User: The target is a DUF2508 domain-containing protein from Bacillota, possibly just one domain of it. Its helical surface mixes greasy side chains with charged ones. How can an 88-residue minibinder cover the former without leaving the latter short of polar partners?

Target: MKKEDIARFFSELSSFLLEDQDGTVKPQEFSLSDEVKKAHMELLSAEKYFQSVTDPDLVDHAIYTMEAARRKFIYLLKKAREQGITSGKQ

Starting binder: SEEEEEEEEALLLMLSLLRQIITETKIRIEELIKELKKSRAYHAKYGKAPSSAAVLERKIKALEEFLAELEEELEKVEEEEEEAEEEQ

Backbone model:
Amino acid sequence: MKKEDIARFFSELSSFLLEDQDGTVKPQEFSLSDEVKKAHMELLSAEKYFQSVTDPDLVDHAIYTMEAARRKFIYLLKKAREQGITSGKQ
Amino acid sequence: SEEEEEEEEALLLMLSLLRQIITETKIRIEELIKELKKSRAYHAKYGKAPSSAAVLERKIKALEEFLAELEEELEKVEEEEEEAEEEQ
């Protein structure tokens, strides 16, 4: 895996996060890229749940769900960056 | 060199992403604060119990904690970028 692949990965992720609402889901080459995309989708779902909840008995659950999804997403972003910089070098 | 440019590009993209998420979180907090004020004003005008205020307050606190963690992560990434520049 080359460093150009890592840079393209972050660019693709940035574009995906910033704009695309087509809902086009393509199972590309999996691995860490797939994990980050899954975590991002989980975060978006958890954020929608958090925004829509009005039931006091569910608000804590929505908070924990969003927190878990956020921590996973940030962790995987950091992992993808670190592995691409250190292990993707020839 | 090309290696350093590619590493810089990936770092800058991560910074951009973190900054965007932080900005969106701040906007969401402001929106919830405005909604909280509306909920309290409605209660004062119509005398209806404002159960939504407690939910909104919990949501605001959760986002503020999330924001603080994101800002700390951004500082770590910015320190990494500064250290890379100082080595050469």

Advisor: That depends on how each side chain in the binder's two helices fits its surroundings. Every structure and binding verdict here comes from computation, not experiment.

User: Take E6Q+V55L. In the binder's first helix, Glu6 grazes the target's Lys3; in the second, Val55 rests against the target's Pro56 and Val59.

Advisor: Predicted binding is reduced. The variant has no reliable pose, so neither its contacts nor the responsible substitution can be identified. The starting design remains the parent, the best so far.

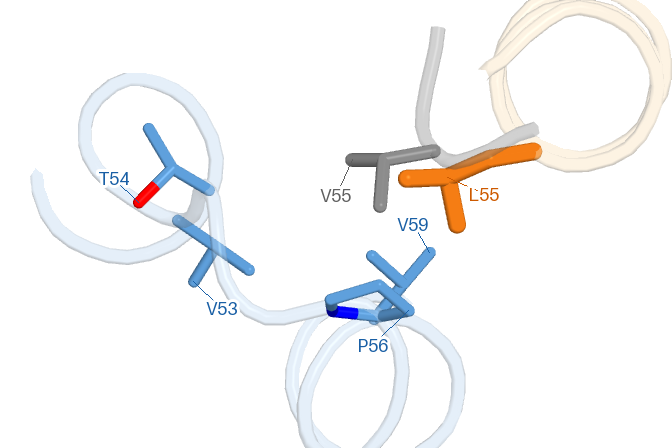
V55L near the target's Pro56 and Val59, with the old side chain gray, the new one orange and target residues blue. Dashes in these pictures mark polar contacts in a single prediction; some don't hold up in repeat predictions, and the text doesn't count them.

User: What about R58K? Arg58, in the second helix, forms a salt bridge with the target's Asp60 and lies against its Ile63.

Advisor: It scores above the parent and replaces it. Lys58 keeps the salt bridge and packs against the target's Val59. The pose shifts, bringing binder Ile21 onto target His40. The slimmer cation may let the helices settle more favorably.

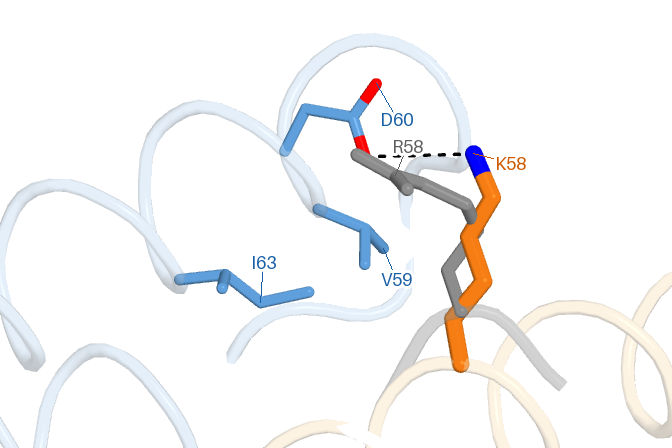
R58K with the target's Val59, Asp60 and Ile63.

User: And E7R+F66H? Glu7, in the first helix, now hydrogen-bonds to the target's Ser87; Phe66, in the second, leans on its Arg70.

Advisor: Predicted binding is greatly improved, and both substitutions carry forward. In a shifted pose, Arg7 meets the target's Gln83, while His66 hydrogen-bonds to its Glu47 and Arg70 and packs against its Met66 and Arg70. A polar ring plausibly suits this mixed patch, though the pair shares the credit.

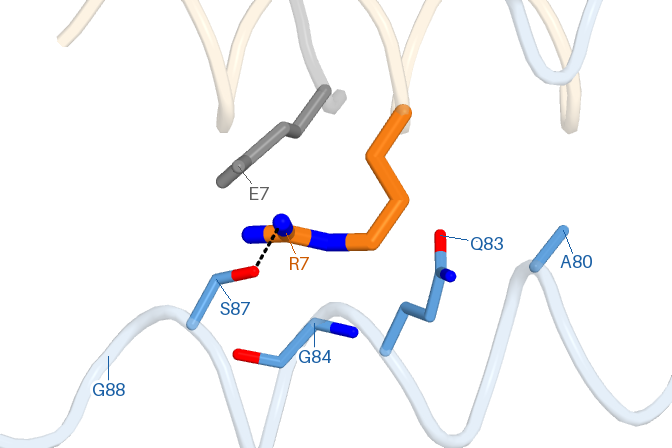
E7R near the target's Gln83 and Ser87.

User: How does R7Q+K58V fare? Arg7 touches the target's Gln83, and Lys58 spans its Val59, Asp60 and Ile63.

Advisor: Predicted binding is unchanged, so the parent stays. Gln7 adds a hydrogen bond to Gln83; Val58 loses the salt bridge and hardly reaches Val59 or Ile63. Either the effects cancel or neither matters much.

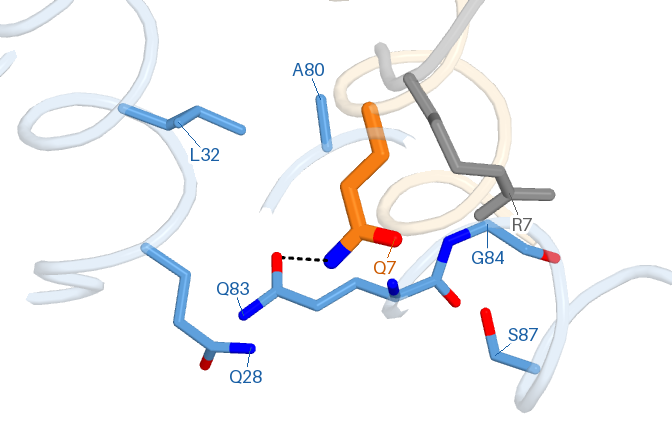
R7Q near the target's Ala80, Gln83 and Ser87.

User: Consider M14H+L17V, in the first helix. Met14 contacts the target's Val36, Phe73, Leu76 and Leu77; Leu17 contacts its His40 and Phe73.

Advisor: The variant scores far below the parent. The pose moves: His14 lies against the target's Leu77, Lys78 and Arg81, hydrogen-bonding to the last, and Val17 leaves His40 while touching Phe73 and Leu77. Poorer coverage of the hydrophobic patch is a possible cause, but the substitutions cannot be separated.

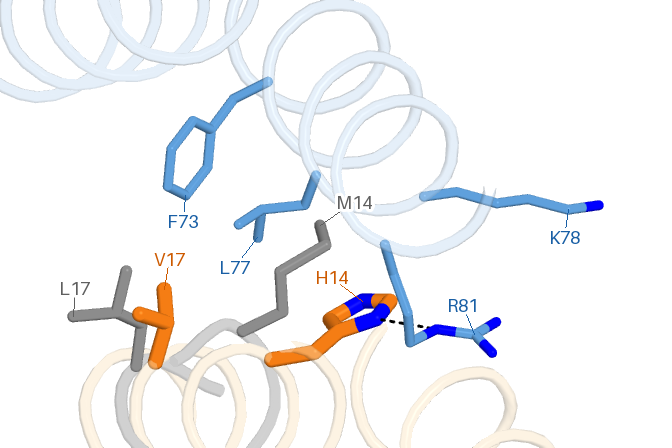
M14H+L17V near the target's Phe73, Leu77, Lys78 and Arg81, with the old binder overlaid on the new pose.

User: What does H66M do? His66 hydrogen-bonds to the target's Glu47 and Arg70 and packs against its Met66 and Arg70.

Advisor: It is inferior by the score. The new methionine keeps that packing and reaches the target's Leu43, but loses the hydrogen bonds. Extra greasy contact apparently cannot replace them.

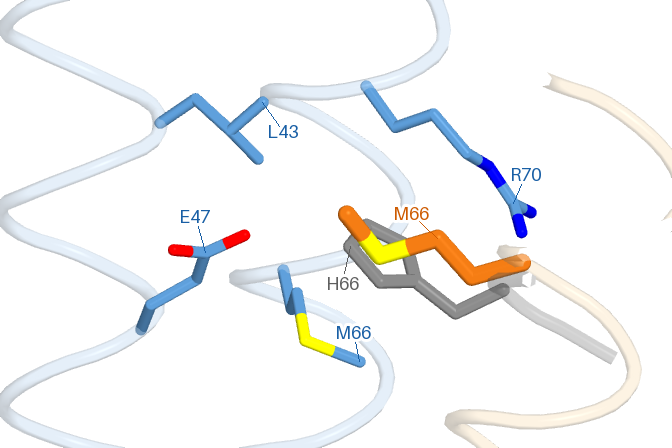
H66M with the target's Leu43, Glu47, Met66 and Arg70.

User: And E73A+Q88M? Glu73, in the second helix, rests on the target's Ile74; Gln88, at the binder's tail, has no lasting contact.

Advisor: The variant scores level with the parent, which is retained. Ala73 still touches Ile74, and Met88 finds no steady partner. The carboxylate at 73 seems dispensable in this parent.

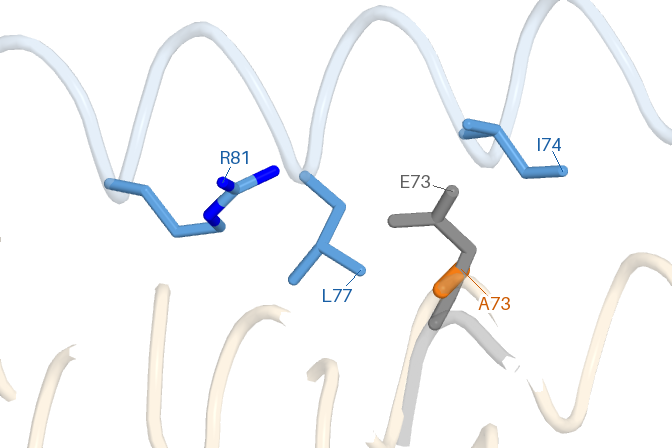
E73A near the target's Ile74, Leu77 and Arg81.

User: What of E65R+E73D? In the second helix, Glu65 only brushes the target's Arg70, while Glu73 lies on its Ile74.

Advisor: Predicted binding is sharply reduced. Arg65 grazes the target's Glu67, and Asp73 keeps Ile74 while gaining a salt bridge to Arg70. Elsewhere, binder Arg28 loses its bridge to target Glu47, but that also happens in the level-scoring variants. The contacts do not explain the drop.

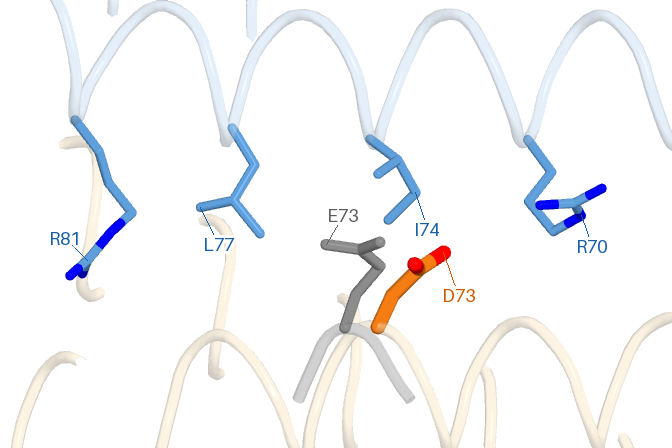
E73D near the target's Arg70, Ile74 and Arg81.

User: Take L13V+E69W. Leu13, in the first helix, touches the target's Val36 and Lys37; Glu69, in the second, packs and pairs charges with its Arg70.

Advisor: This scores below the parent. The binder shifts, placing Val13 against the target's Phe10 and Ser14, and Trp69 against its Arg71 and Ile74. The lost salt bridge or the altered packing could be responsible.

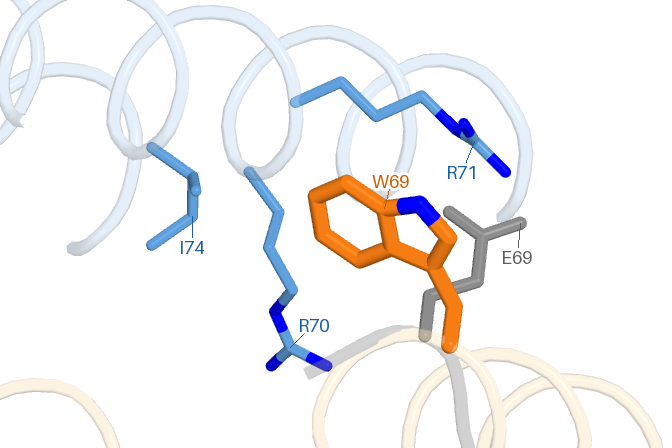
E69W near the target's Arg70, Arg71 and Ile74, with the old binder overlaid on the new pose.

User: How about H66Q, again replacing the histidine that meets the target's Glu47, Met66 and Arg70?

Advisor: Predicted binding is reduced. Gln66 preserves the hydrogen bonds but loses the target's Met66, and binder Glu69 stops packing on Arg70. Taken with H66M, this suggests that histidine's advantage is supplying hydrogen bonds and packing together.

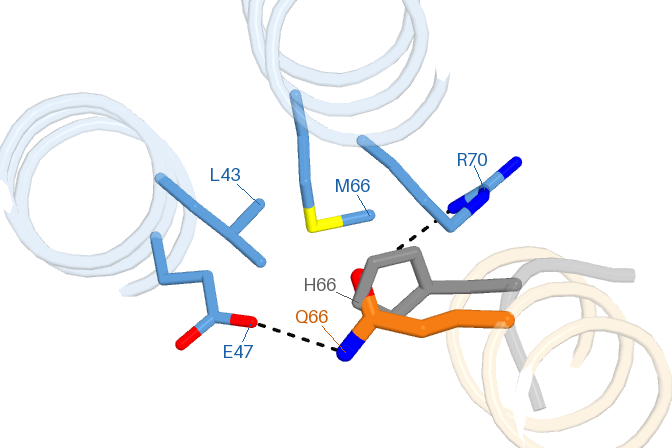
H66Q with the target's Glu47, Met66 and Arg70.

User: And M14Q+I21L? In the first helix, Met14 contacts the target's Val36, Phe73, Leu76 and Leu77, while Ile21 skims its His40, Leu43 and Glu47.

Advisor: The variant is superior by the score and becomes the parent. Gln14 packs against the target's Leu77 and Arg81, hydrogen-bonding to the Leu77 backbone and to Arg81. Leu21 settles onto His40, Leu43 and Phe73. Binder Leu18 gains Leu77, while binder Arg7, Ala10 and Leu13 lose contacts. Either the polar anchor or the fuller packing could explain the gain.

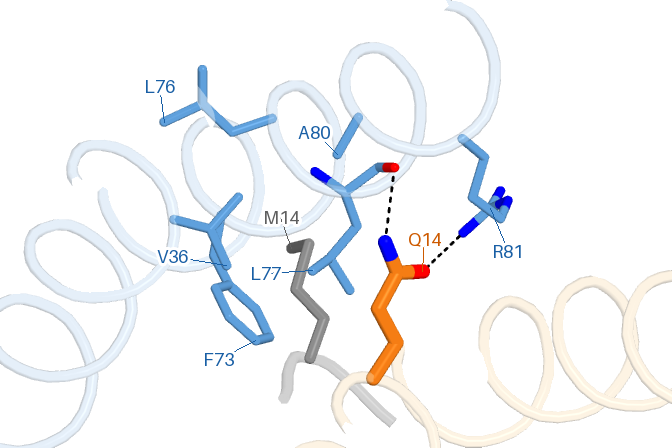
M14Q near the target's Phe73, Leu77 and Arg81.

User: What about L11H+R28L, also in the first helix? Leu11 lies against the target's Arg81, and Arg28 against its Gln51.

Advisor: It scores far below the parent. Leu28 still touches Gln51, but His11 has no stable contact, and binder Gln14 loses its hydrogen bonds. Leu11 may help hold Arg81 in place for Gln14, though R28L could also contribute.

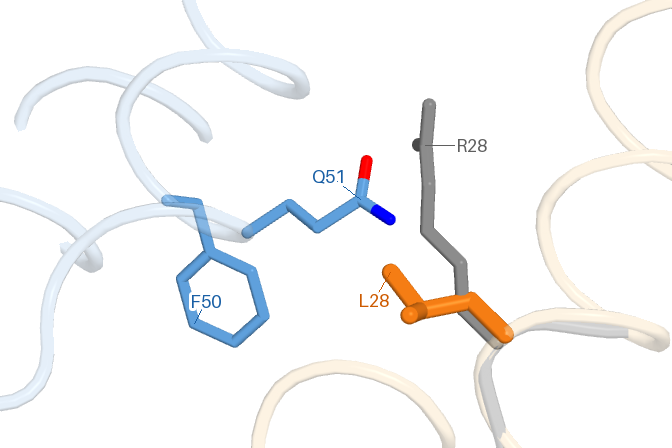
R28L near the target's Phe50 and Gln51, with the old binder overlaid on the new pose.

User: And V77Q? Val77, in the second helix, also rests against the target's Arg81.

Advisor: Predicted binding is reduced. Gln77 still touches Arg81, yet binder Gln14 again loses its hydrogen bonds and its packing on that arginine. A compact nonpolar neighbor probably supports this arrangement better than a flexible amide.

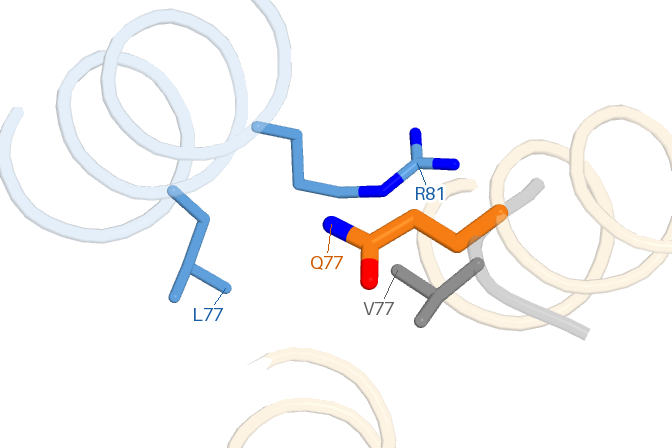
V77Q with the target's Leu77 and Arg81.

User: Consider E3A+L70R. Glu3, early in the first helix, grazes the target's Gly88; Leu70, in the second, packs against the target's Arg70.

Advisor: The variant is far inferior by the score. Ala3 has no steady partner. The binder's new arginine pairs with the target's Glu67 but sits near the like charge of its Arg71. The pose shifts, and binder Gln14 leaves target Leu77. Repulsion is a plausible cause, although E3A is not ruled out.

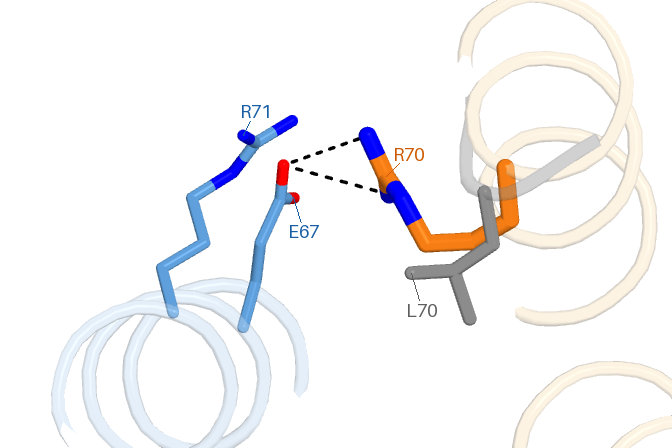
L70R near the target's Glu67 and Arg71, with the old binder overlaid on the new pose.

User: What does L17S do? Leu17 lies against the target's His40 and Phe73.

Advisor: Predicted binding is greatly reduced. Ser17 scarcely reaches either ring, and binder Gln14 loses its hydrogen bonds. A small polar side chain probably leaves a gap that leucine fills, which also fits the M14H+L17V result.

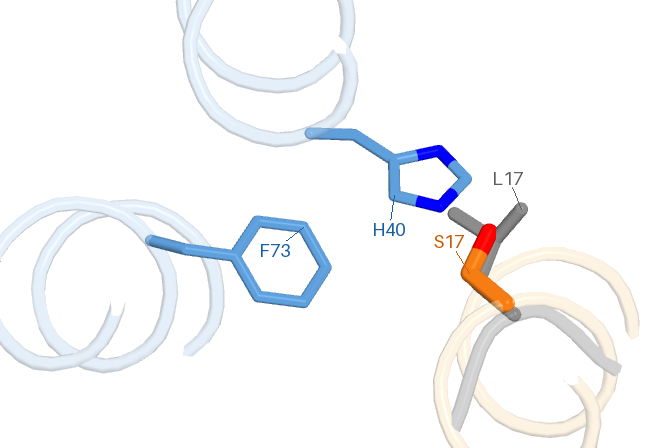
L17S with the target's His40 and Phe73.

User: And L21I? Leu21 contacts the target's His40, Leu43 and Phe73.

Advisor: Predicted binding is essentially unchanged, and the parent keeps its leucine. Ile21 retains His40 and Phe73 but loses Leu43. Because this reverses I21L at no clear cost, M14Q probably supplied most of that pair's gain.

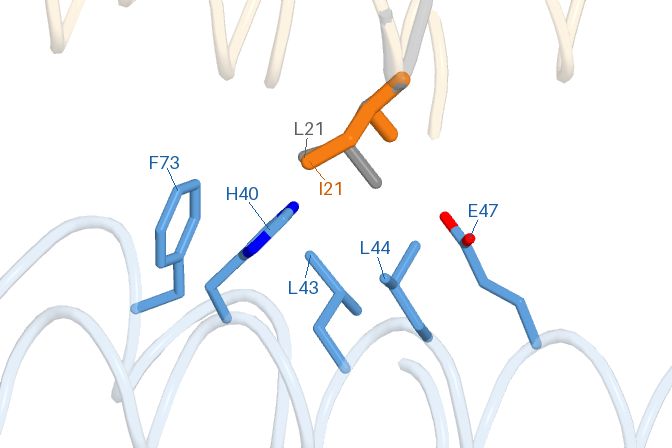
L21I with the target's His40, Leu43 and Phe73.

User: Which design is best overall?

Advisor: The one carrying E7R+M14Q+I21L+R58K+F66H. It scores far above the starting design, and its interface is confidently predicted.

Final binder: SEEEEEREEALLLQLSLLRQLITETKIRIEELIKELKKSRAYHAKYGKAPSSAAVLEKKIKALEEHLAELEEELEKVEEEEEEAEEEQ

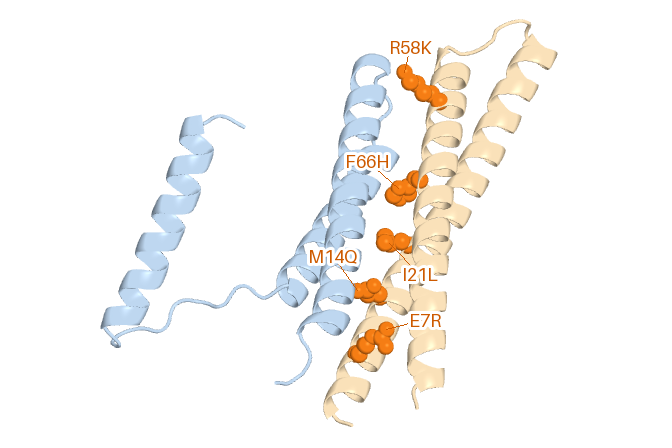
The final complex, with the target pale blue, the binder pale orange and side chains that differ from the start as orange spheres.

User: What does this target want from a binder?

Advisor: On the binder's first helix, the predictions favor leucine at 17 and leucine or isoleucine at 21, covering the target's His40 and Phe73. They favor glutamine at 14, hydrogen-bonding to the target's Leu77 backbone and Arg81, with nonpolar Leu11 and Val77 from the binder alongside that arginine.

On the second helix, they favor histidine at 66, which both packs and hydrogen-bonds around the target's Glu47, Met66 and Arg70. Binder Glu69 and Leu70 also meet Arg70, though each was changed only as part of a pair. Lysine outscores arginine at 58, but its salt bridge may not be essential. Binder Lys59, Ala62 and Leu63 cover the target's Phe50 and were never varied.

The predictions argue against shrinking residue 17, giving up either role of His66, or disturbing the neighbors of Gln14, and more tentatively against placing a cation beside the target's Arg71. A new salt bridge is no guarantee of better predicted binding, especially when established contacts are lost.